Nanobody recognition of a 5-formyltetrahydrofolate cyclo-ligase

The target was 5-formyltetrahydrofolate cyclo-ligase from Priestia: MEEKKVKRNLMKKNLKELSLLERKEMNKEILSRVENTREWKEARTIGITLSLPFEVETRDIIEKAWGEGKRVAVPKCFPQTHKMEFYQLSSFTELETVQFGIEEPLITAEKISKEALDVIFVPGVIFAKNGYRVGFGGGYYDRYLQNYRGKKISIAFHIQIADFVPIEPHDIPVSKIITNQEVLICE

The starting nanobody, numbered sequentially along its chain, was: QVQLVESGGGLVQAGGSLRLSCAASESISSFDYMGWFRQAPGPEREFVATIDMVNGRLYYRNSVKGRFTISRDNAKNTVYLQMNNMKPEDTAVYYCAALQAWGLVREFWKVYWGQGTQVTVSS

The two are predicted to dock like this:
Amino acid sequence: MEEKKVKRNLMKKNLKELSLLERKEMNKEILSRVENTREWKEARTIGITLSLPFEVETRDIIEKAWGEGKRVAVPKCFPQTHKMEFYQLSSFTELETVQFGIEEPLITAEKISKEALDVIFVPGVIFAKNGYRVGFGGGYYDRYLQNYRGKKISIAFHIQIADFVPIEPHDIPVSKIITNQEVLICE
Amino acid sequence: QVQLVESGGGLVQAGGSLRLSCAASESISSFDYMGWFRQAPGPEREFVATIDMVNGRLYYRNSVKGRFTISRDNAKNTVYLQMNNMKPEDTAVYYCAALQAWGLVREFWKVYWGQGTQVTVSS
Repeated sequence: MEEKKVKRNLMKKNLKELSLLERKEMNKEILSRVENTREWKEARTIGITLSLPFEVETRDIIEKAWGEGKRVAVPKCFPQTHKMEFYQLSSFTELETVQFGIEEPLITAEKISKEALDVIFVPGVIFAKNGYRVGFGGGYYDRYLQNYRGKKISIAFHIQIADFVPIEPHDIPVSKIITNQEVLICE
Repeated sequence: QVQLVESGGGLVQAGGSLRLSCAASESISSFDYMGWFRQAPGPEREFVATIDMVNGRLYYRNSVKGRFTISRDNAKNTVYLQMNNMKPEDTAVYYCAALQAWGLVREFWKVYWGQGTQVTVSS
């Protein structure tokens, strides 16, 4: 609660202190490890965010997915209903510029059902080795994942890994965390 | 406590150029995005240009692509908007904005606005 907010803020500060060169090398290592997982090799449709500036770069992963003939779905949140839905993205030209020039999937984009997503890349701020995370707040992914039966993987810079995160009754863990240093198998 | 101060506005003839500056009271690298918006009498405030402060990606409103350039100088804590080949429809109050992004829900983002600077393009 208050502890989570303090930890989120500190982690974001640390992430923004990474140099551009460090970020480029770390993102390259993460992409390489993602490509080598069974979950990636077997997936035909992936769910993934358009990353925030301080996060692991997802645009390179998206481009790799398209180059391999995979479908890519990106999320859109609806705060009024507290729901999140995934929409197909076939090219970065299919984004619309919304608030502050930030890009989102077009409202006319094809909605991708939960059952069609073979792998979801689950974002977070801090990750524990047991697969639990401190998210951004609002609980959108934990709600979405309740009835999701596909694969759940997180990507993170190694500095985002912690020994422990607080766990609440409805939190949904991931099965793998891929970092620039290793692939963590979560149990 | 974050303060953004725009400068460089004024009167310019159609086809002319102006350069806007936005000085921040703290390091501009602390923001995730910075950008420029404008508001003419009557119309809503509209996006003009934004820079991703971490990755360097640039975003432009279609009507200004090729005419306007957003840039930054981290040492001066300043973001610039170079406006070339200006048109009467560019007349507006121009606002600097700085954003601290937080998750997928934009309502949780922190947004800081400057006070604005008038730009007038005469025919």

Every structure and binding effect described here was predicted by computation, not measured.

The first round made the change L104S in CDR3, where leucine had rested against the target's Pro75 and Cys77. The predicted interface was likely worse than that of the running best, then the starting design. Serine only grazed the target's Leu50 and Glu104, and the binder's neighbouring Val105 lost two packing partners. A small polar side chain probably filled this largely nonpolar site poorly.

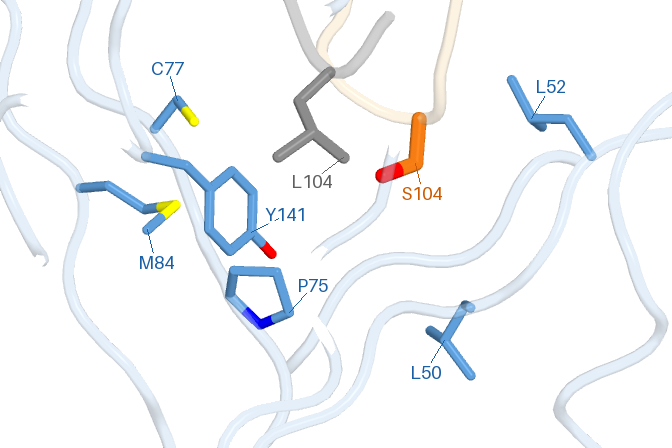
L104S is shown with target Leu50, Pro75 and Cys77, the old side chain in gray, the new one in orange and the target's residues in blue. The close-ups each come from a single predicted structure, whose polar contacts are dashed; a bond that most other predictions lack is treated as absent in the text.

The next round tried T50K in CDR2, where threonine had hydrogen-bonded to the backbone of the target's Phe100. Carrying lysine, the nanobody was predicted to be a far weaker binder than the running best. No reliable binding arrangement emerged, so there were no contacts to explain the loss.

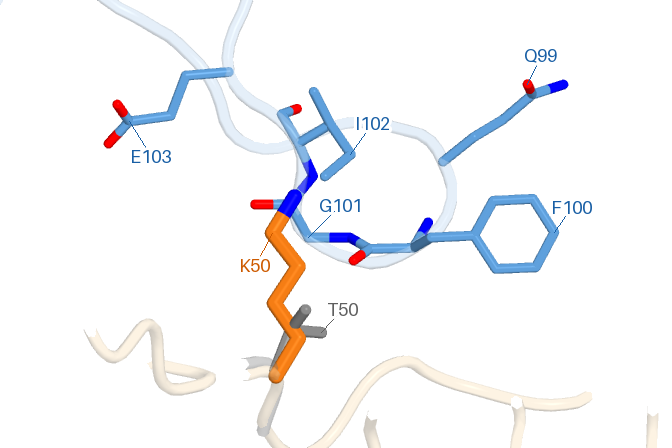
T50K is shown near target Phe100, Gly101 and Ile102, with the variant laid onto the earlier design's pose.

N55D altered a CDR2 asparagine that had only brushed the target's Arg23, Pro53 and Glu57. Relative to the running best, it was predicted to bind worse. Aspartate made only faint contact with Pro53, and the salt bridge from binder Arg57 to target Glu57 disappeared. An added negative charge may have been unwelcome near that glutamate and the nonpolar proline.

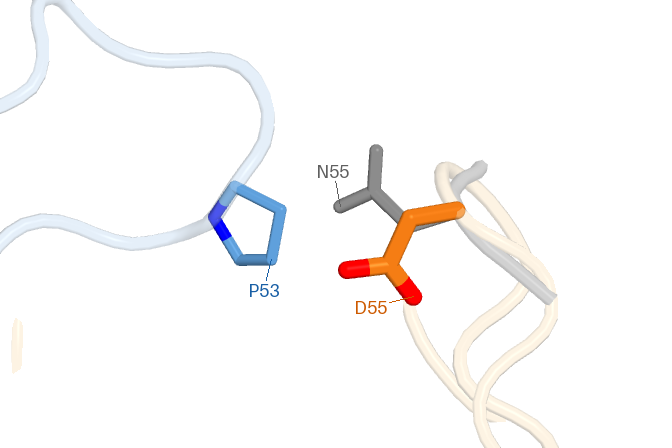
N55D is shown beside target Pro53, with the old binder laid onto the new pose.

D52L replaced a CDR2 aspartate that had lain against the target's Pro53. The modelled interface was likely poorer than that of the running best. Leucine still met the proline, but binder Val54 left target Arg23, and the binder's Arg57 salt bridge was again lost. The aspartate may have helped to hold the loop in shape.

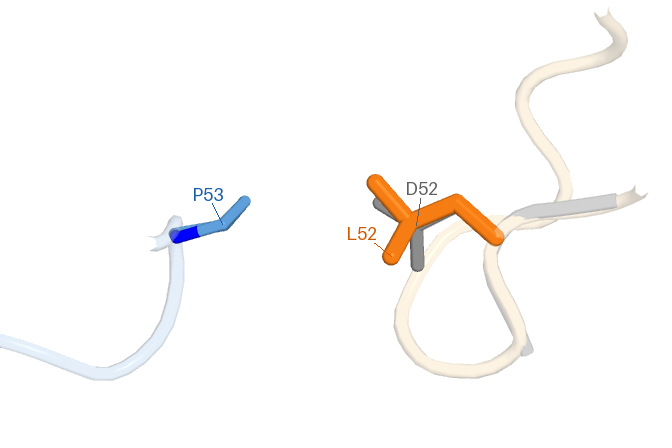
D52L is shown beside target Pro53, with the old binder laid onto the new pose.

T50R returned to the threonine bonded to the backbone of target Phe100. With arginine, predicted binding was about the same as for the running best, and the change was not kept. Arginine hydrogen-bonded to the backbone of target Gly101 and leaned on Ile102, apparently replacing what threonine had supplied. Length and positive charge alone therefore could not account for the lysine result.

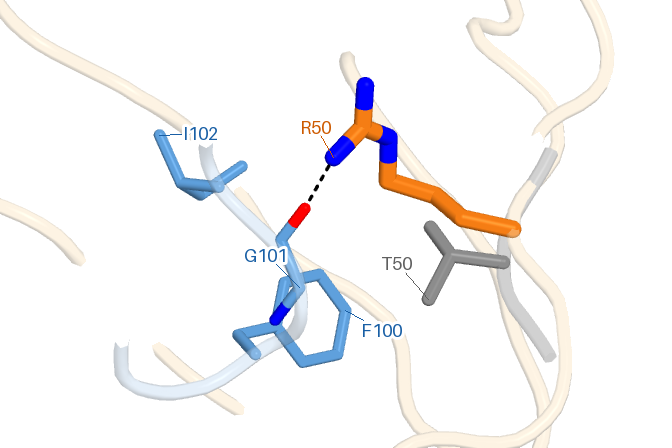
T50R is shown with target Phe100, Gly101 and Ile102.

V54A shortened a CDR2 valine that had touched the target's Arg23 and Pro53. The variant was predicted to bind worse than the running best. Alanine held no lasting contact, while binder Tyr33 lost target Pro53 and the Arg57 salt bridge broke. Valine's branched side chain probably helped to seat this region against the proline.

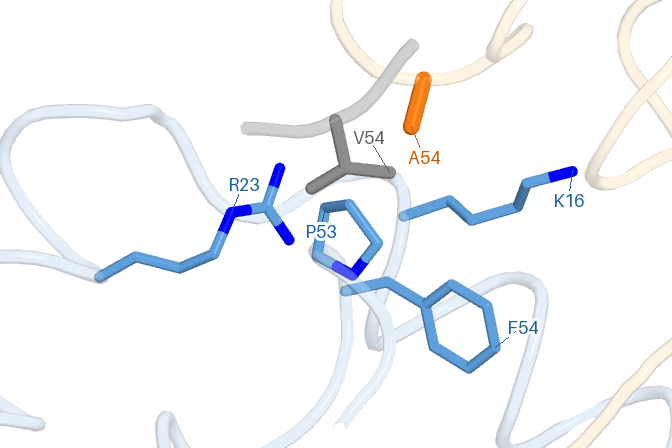
V54A is shown with target Lys16, Arg23, Pro53 and Phe54.

Y59W enlarged a tyrosine at the end of CDR2 that had just reached the target's Arg59, Gly101 and Glu103. Its computed interface was likely equal to that of the running best, and tyrosine stayed. Tryptophan merely skimmed Gly101 and Glu103, suggesting that the larger ring found little extra surface to cover.

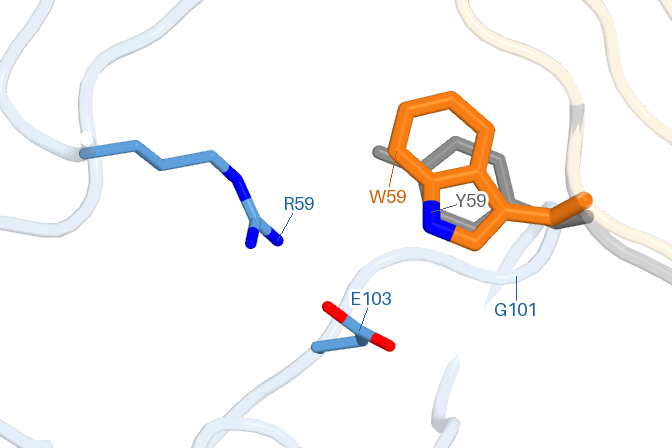
Y59W is shown with target Arg59, Gly101 and Glu103.

F31Y added a hydroxyl to a CDR1 residue whose backbone had hydrogen-bonded to the target's Lys16. In the prediction, the nanobody was no different a binder from the running best, so the change was dropped. The same bond persisted, as would be expected of an interaction made by the main chain.

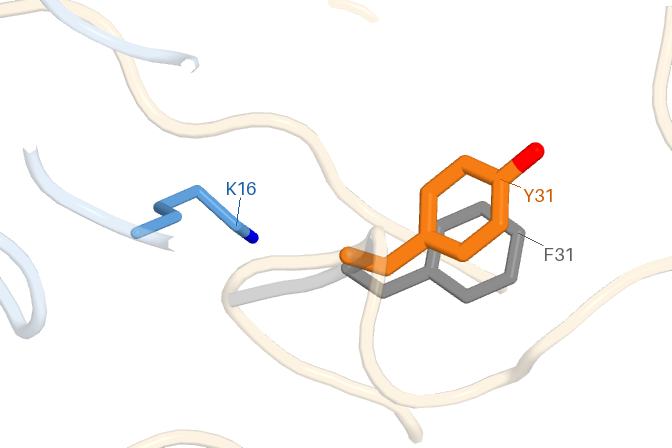
F31Y is shown beside target Lys16.

W102Y exchanged a CDR3 tryptophan that had lain along the target's Arg8 and Lys12. Relative to the running best, it was predicted to bind about the same, and tryptophan was retained. Tyrosine kept the contact with Lys12 but not with Arg8. Either aromatic ring seemed able to cover the hydrocarbon portion of the lysine.

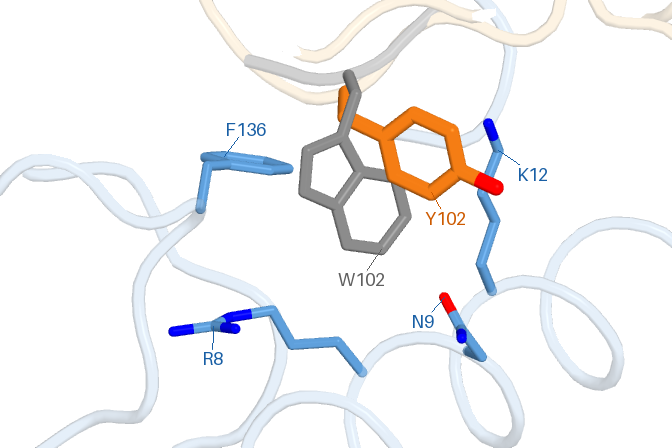
W102Y is shown with target Arg8, Asn9, Lys12 and Phe136.

R106P replaced a CDR3 arginine that had packed against the target's Ile102 and Glu104 and formed a salt bridge with the latter. The predicted interface was likely better, and this variant became the running best. Proline made no persistent contact with the target. Binder Tyr33 gained target Phe100, but it had also done so in weaker variants, and binder Leu104 and Trp109 lost contacts. The contacts thus did not explain the gain. Proline restricts the backbone and may have favored a loop shape suited to binding.

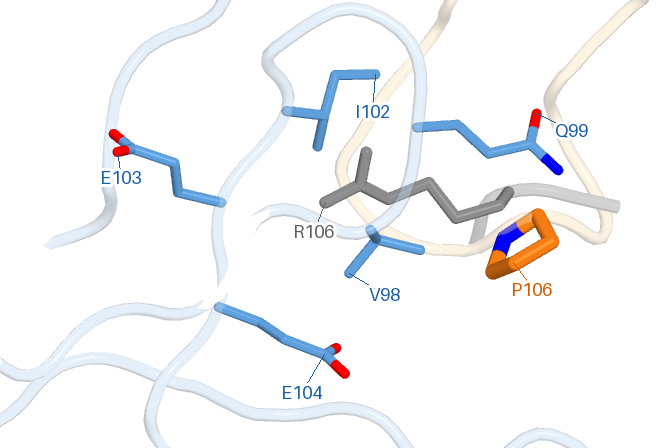
R106P is shown with target Val98, Ile102 and Glu104.

With Pro106 in place, S29W altered a CDR1 serine whose backbone had bonded to the target's Lys16. Carrying tryptophan, the nanobody was expected to bind much like the running best, and serine remained. The backbone bond survived and the ring gained no partner, so the side chain appeared to matter little.

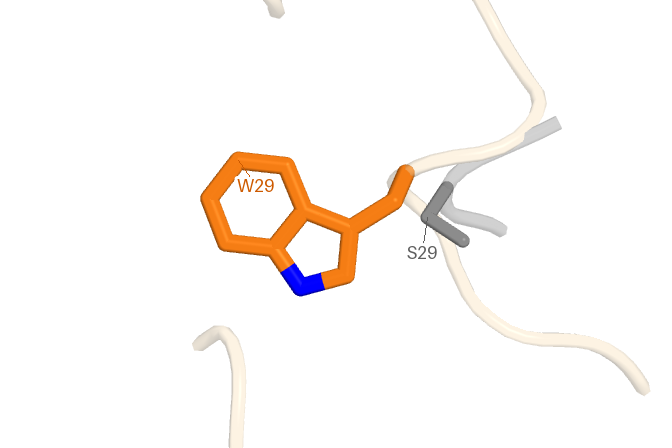
S29W is shown with no target residue close enough to be drawn.

V54I lengthened the CDR2 valine, which now touched the target's Lys16, Arg23 and Pro53. Predicted binding matched that of the running best, and the change was set aside. Isoleucine preserved those contacts and added target Phe54. Together with the alanine result, this suggested that valine already supplied enough nonpolar bulk.

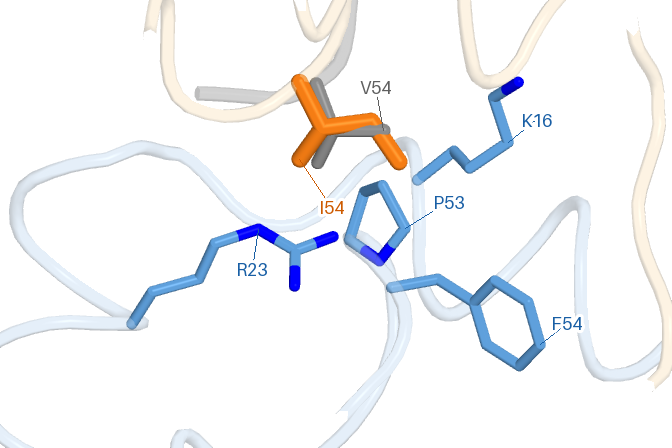
V54I is shown with target Lys16, Arg23, Pro53 and Phe54.

V111R replaced a CDR3 valine that had sat against the target's Phe100. The modelled interface was about as good as that of the running best, which was left unchanged. Arginine gave up that packing and hydrogen-bonded to target Gln99, while other CDR3 contacts shifted. The polar contact may have roughly offset the nonpolar one.

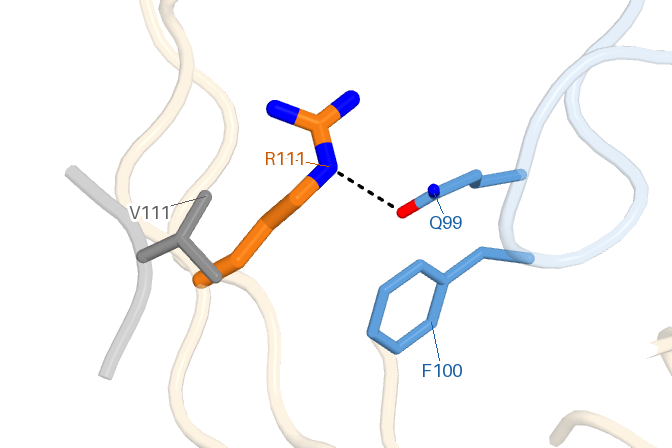
V111R is shown with target Gln99 and Phe100.

D32Q removed the charge from a CDR1 aspartate that had formed salt bridges with the target's Lys12 and Lys16. With glutamine, the nanobody was predicted to be a far weaker binder than the running best. The model could not place it on the target with confidence. A neutral amide cannot balance two positive charges, which suggested that the carboxylate had been an anchor.

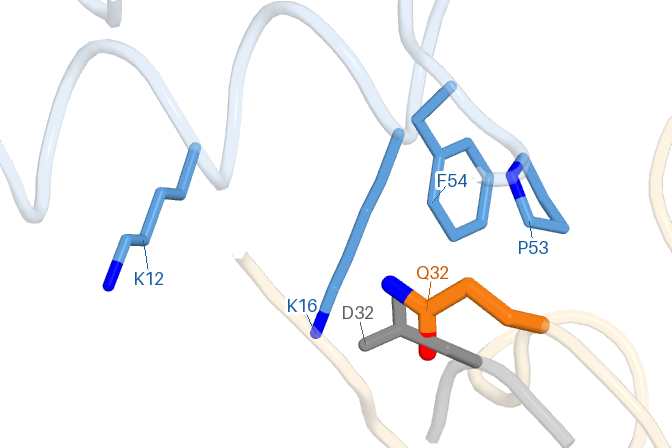
D32Q is shown with target Lys12, Lys16, Pro53 and Phe54.

N55L revisited the CDR2 asparagine, which in the running best hydrogen-bonded to the backbone of the target's Pro53. The change was predicted to improve binding and was carried forward alongside R106P. Leucine packed against the proline, and binder Phe47, Trp102 and Leu104 gained contacts with target Phe100, Val125 and Leu50, respectively. Some contacts were lost, including the hydrogen bond from binder Thr50. Given the poorer result with aspartate, this position seemed to prefer a nonpolar side chain.

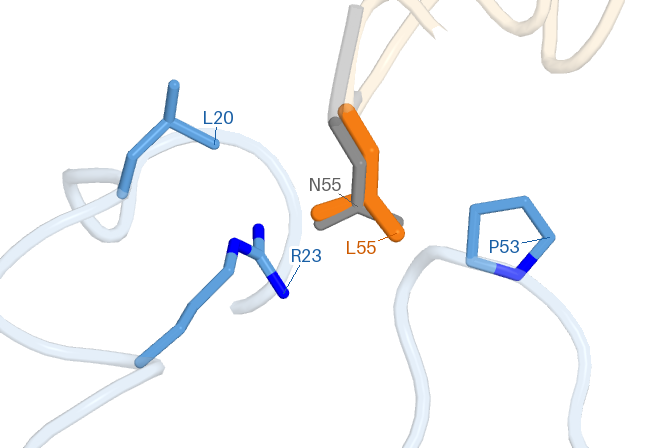
N55L is shown with target Leu20, Arg23 and Pro53.

Y59W was tried again on this background, where the binder's tyrosine rested on target Gly101. The computed interface was likely on a par with that of the running best, and tyrosine was kept. Tryptophan also rested on Gly101, while a few contacts elsewhere lapsed. The extra ring area apparently brought no net benefit.

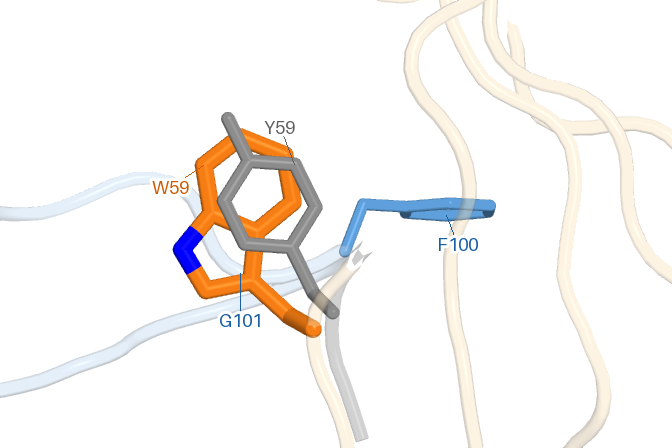
Y59W is shown with target Phe100 and Gly101.

R57Y replaced the CDR2 arginine that had paired with the target's Glu57 while lying near the like charge of target Arg59. Carrying tyrosine, the nanobody was predicted to bind far more weakly than the running best, and the change was rejected. Tyrosine found no stable partner, and binder Phe47, Val54 and Tyr59 each lost a contact. The salt bridge was probably worth more than any relief from the nearby repulsion.

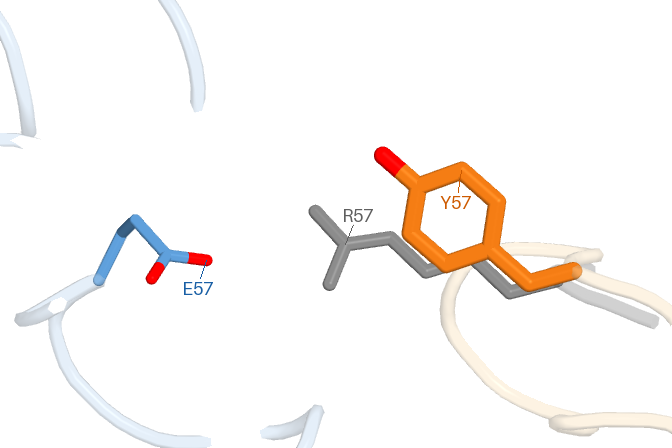
R57Y is shown beside target Glu57.

The best design overall carried R106P and N55L. It was predicted to bind far better than the starting nanobody, with a moderately confident modelled interface. Its sequence was: QVQLVESGGGLVQAGGSLRLSCAASESISSFDYMGWFRQAPGPEREFVATIDMVLGRLYYRNSVKGRFTISRDNAKNTVYLQMNNMKPEDTAVYYCAALQAWGLVPEFWKVYWGQGTQVTVSS

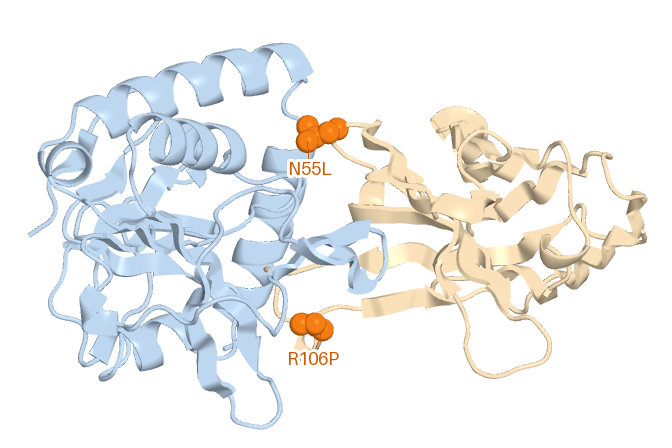
The whole final complex is shown with the target in pale blue, the binder in pale orange and the side chains that differ from the start as orange spheres.

For this target, the predictions favored two charged anchors on the binder: Asp32 between target Lys12 and Lys16, and Arg57 opposite target Glu57. They also favored nonpolar cover for target Pro53, with valine or isoleucine at binder position 54 and leucine at 55, while Asp52 was best left in place. In the final model, the binder's Tyr33, Phe37, Phe47, Thr50, Ala97, Leu99 and Val111 surrounded target Phe100, although most of these went untested.

In CDR3, the predictions favored leucine over serine at 104 and proline over arginine at 106, and accepted either tryptophan or tyrosine at 102. Binder positions 29, 31, 59 and 111 tolerated the changes tried without predicted gain. The changes to avoid were those that neutralized either anchor, shrank the nonpolar side chains at 54 or 104, or placed aspartate at 55, leucine at 52 or lysine at 50.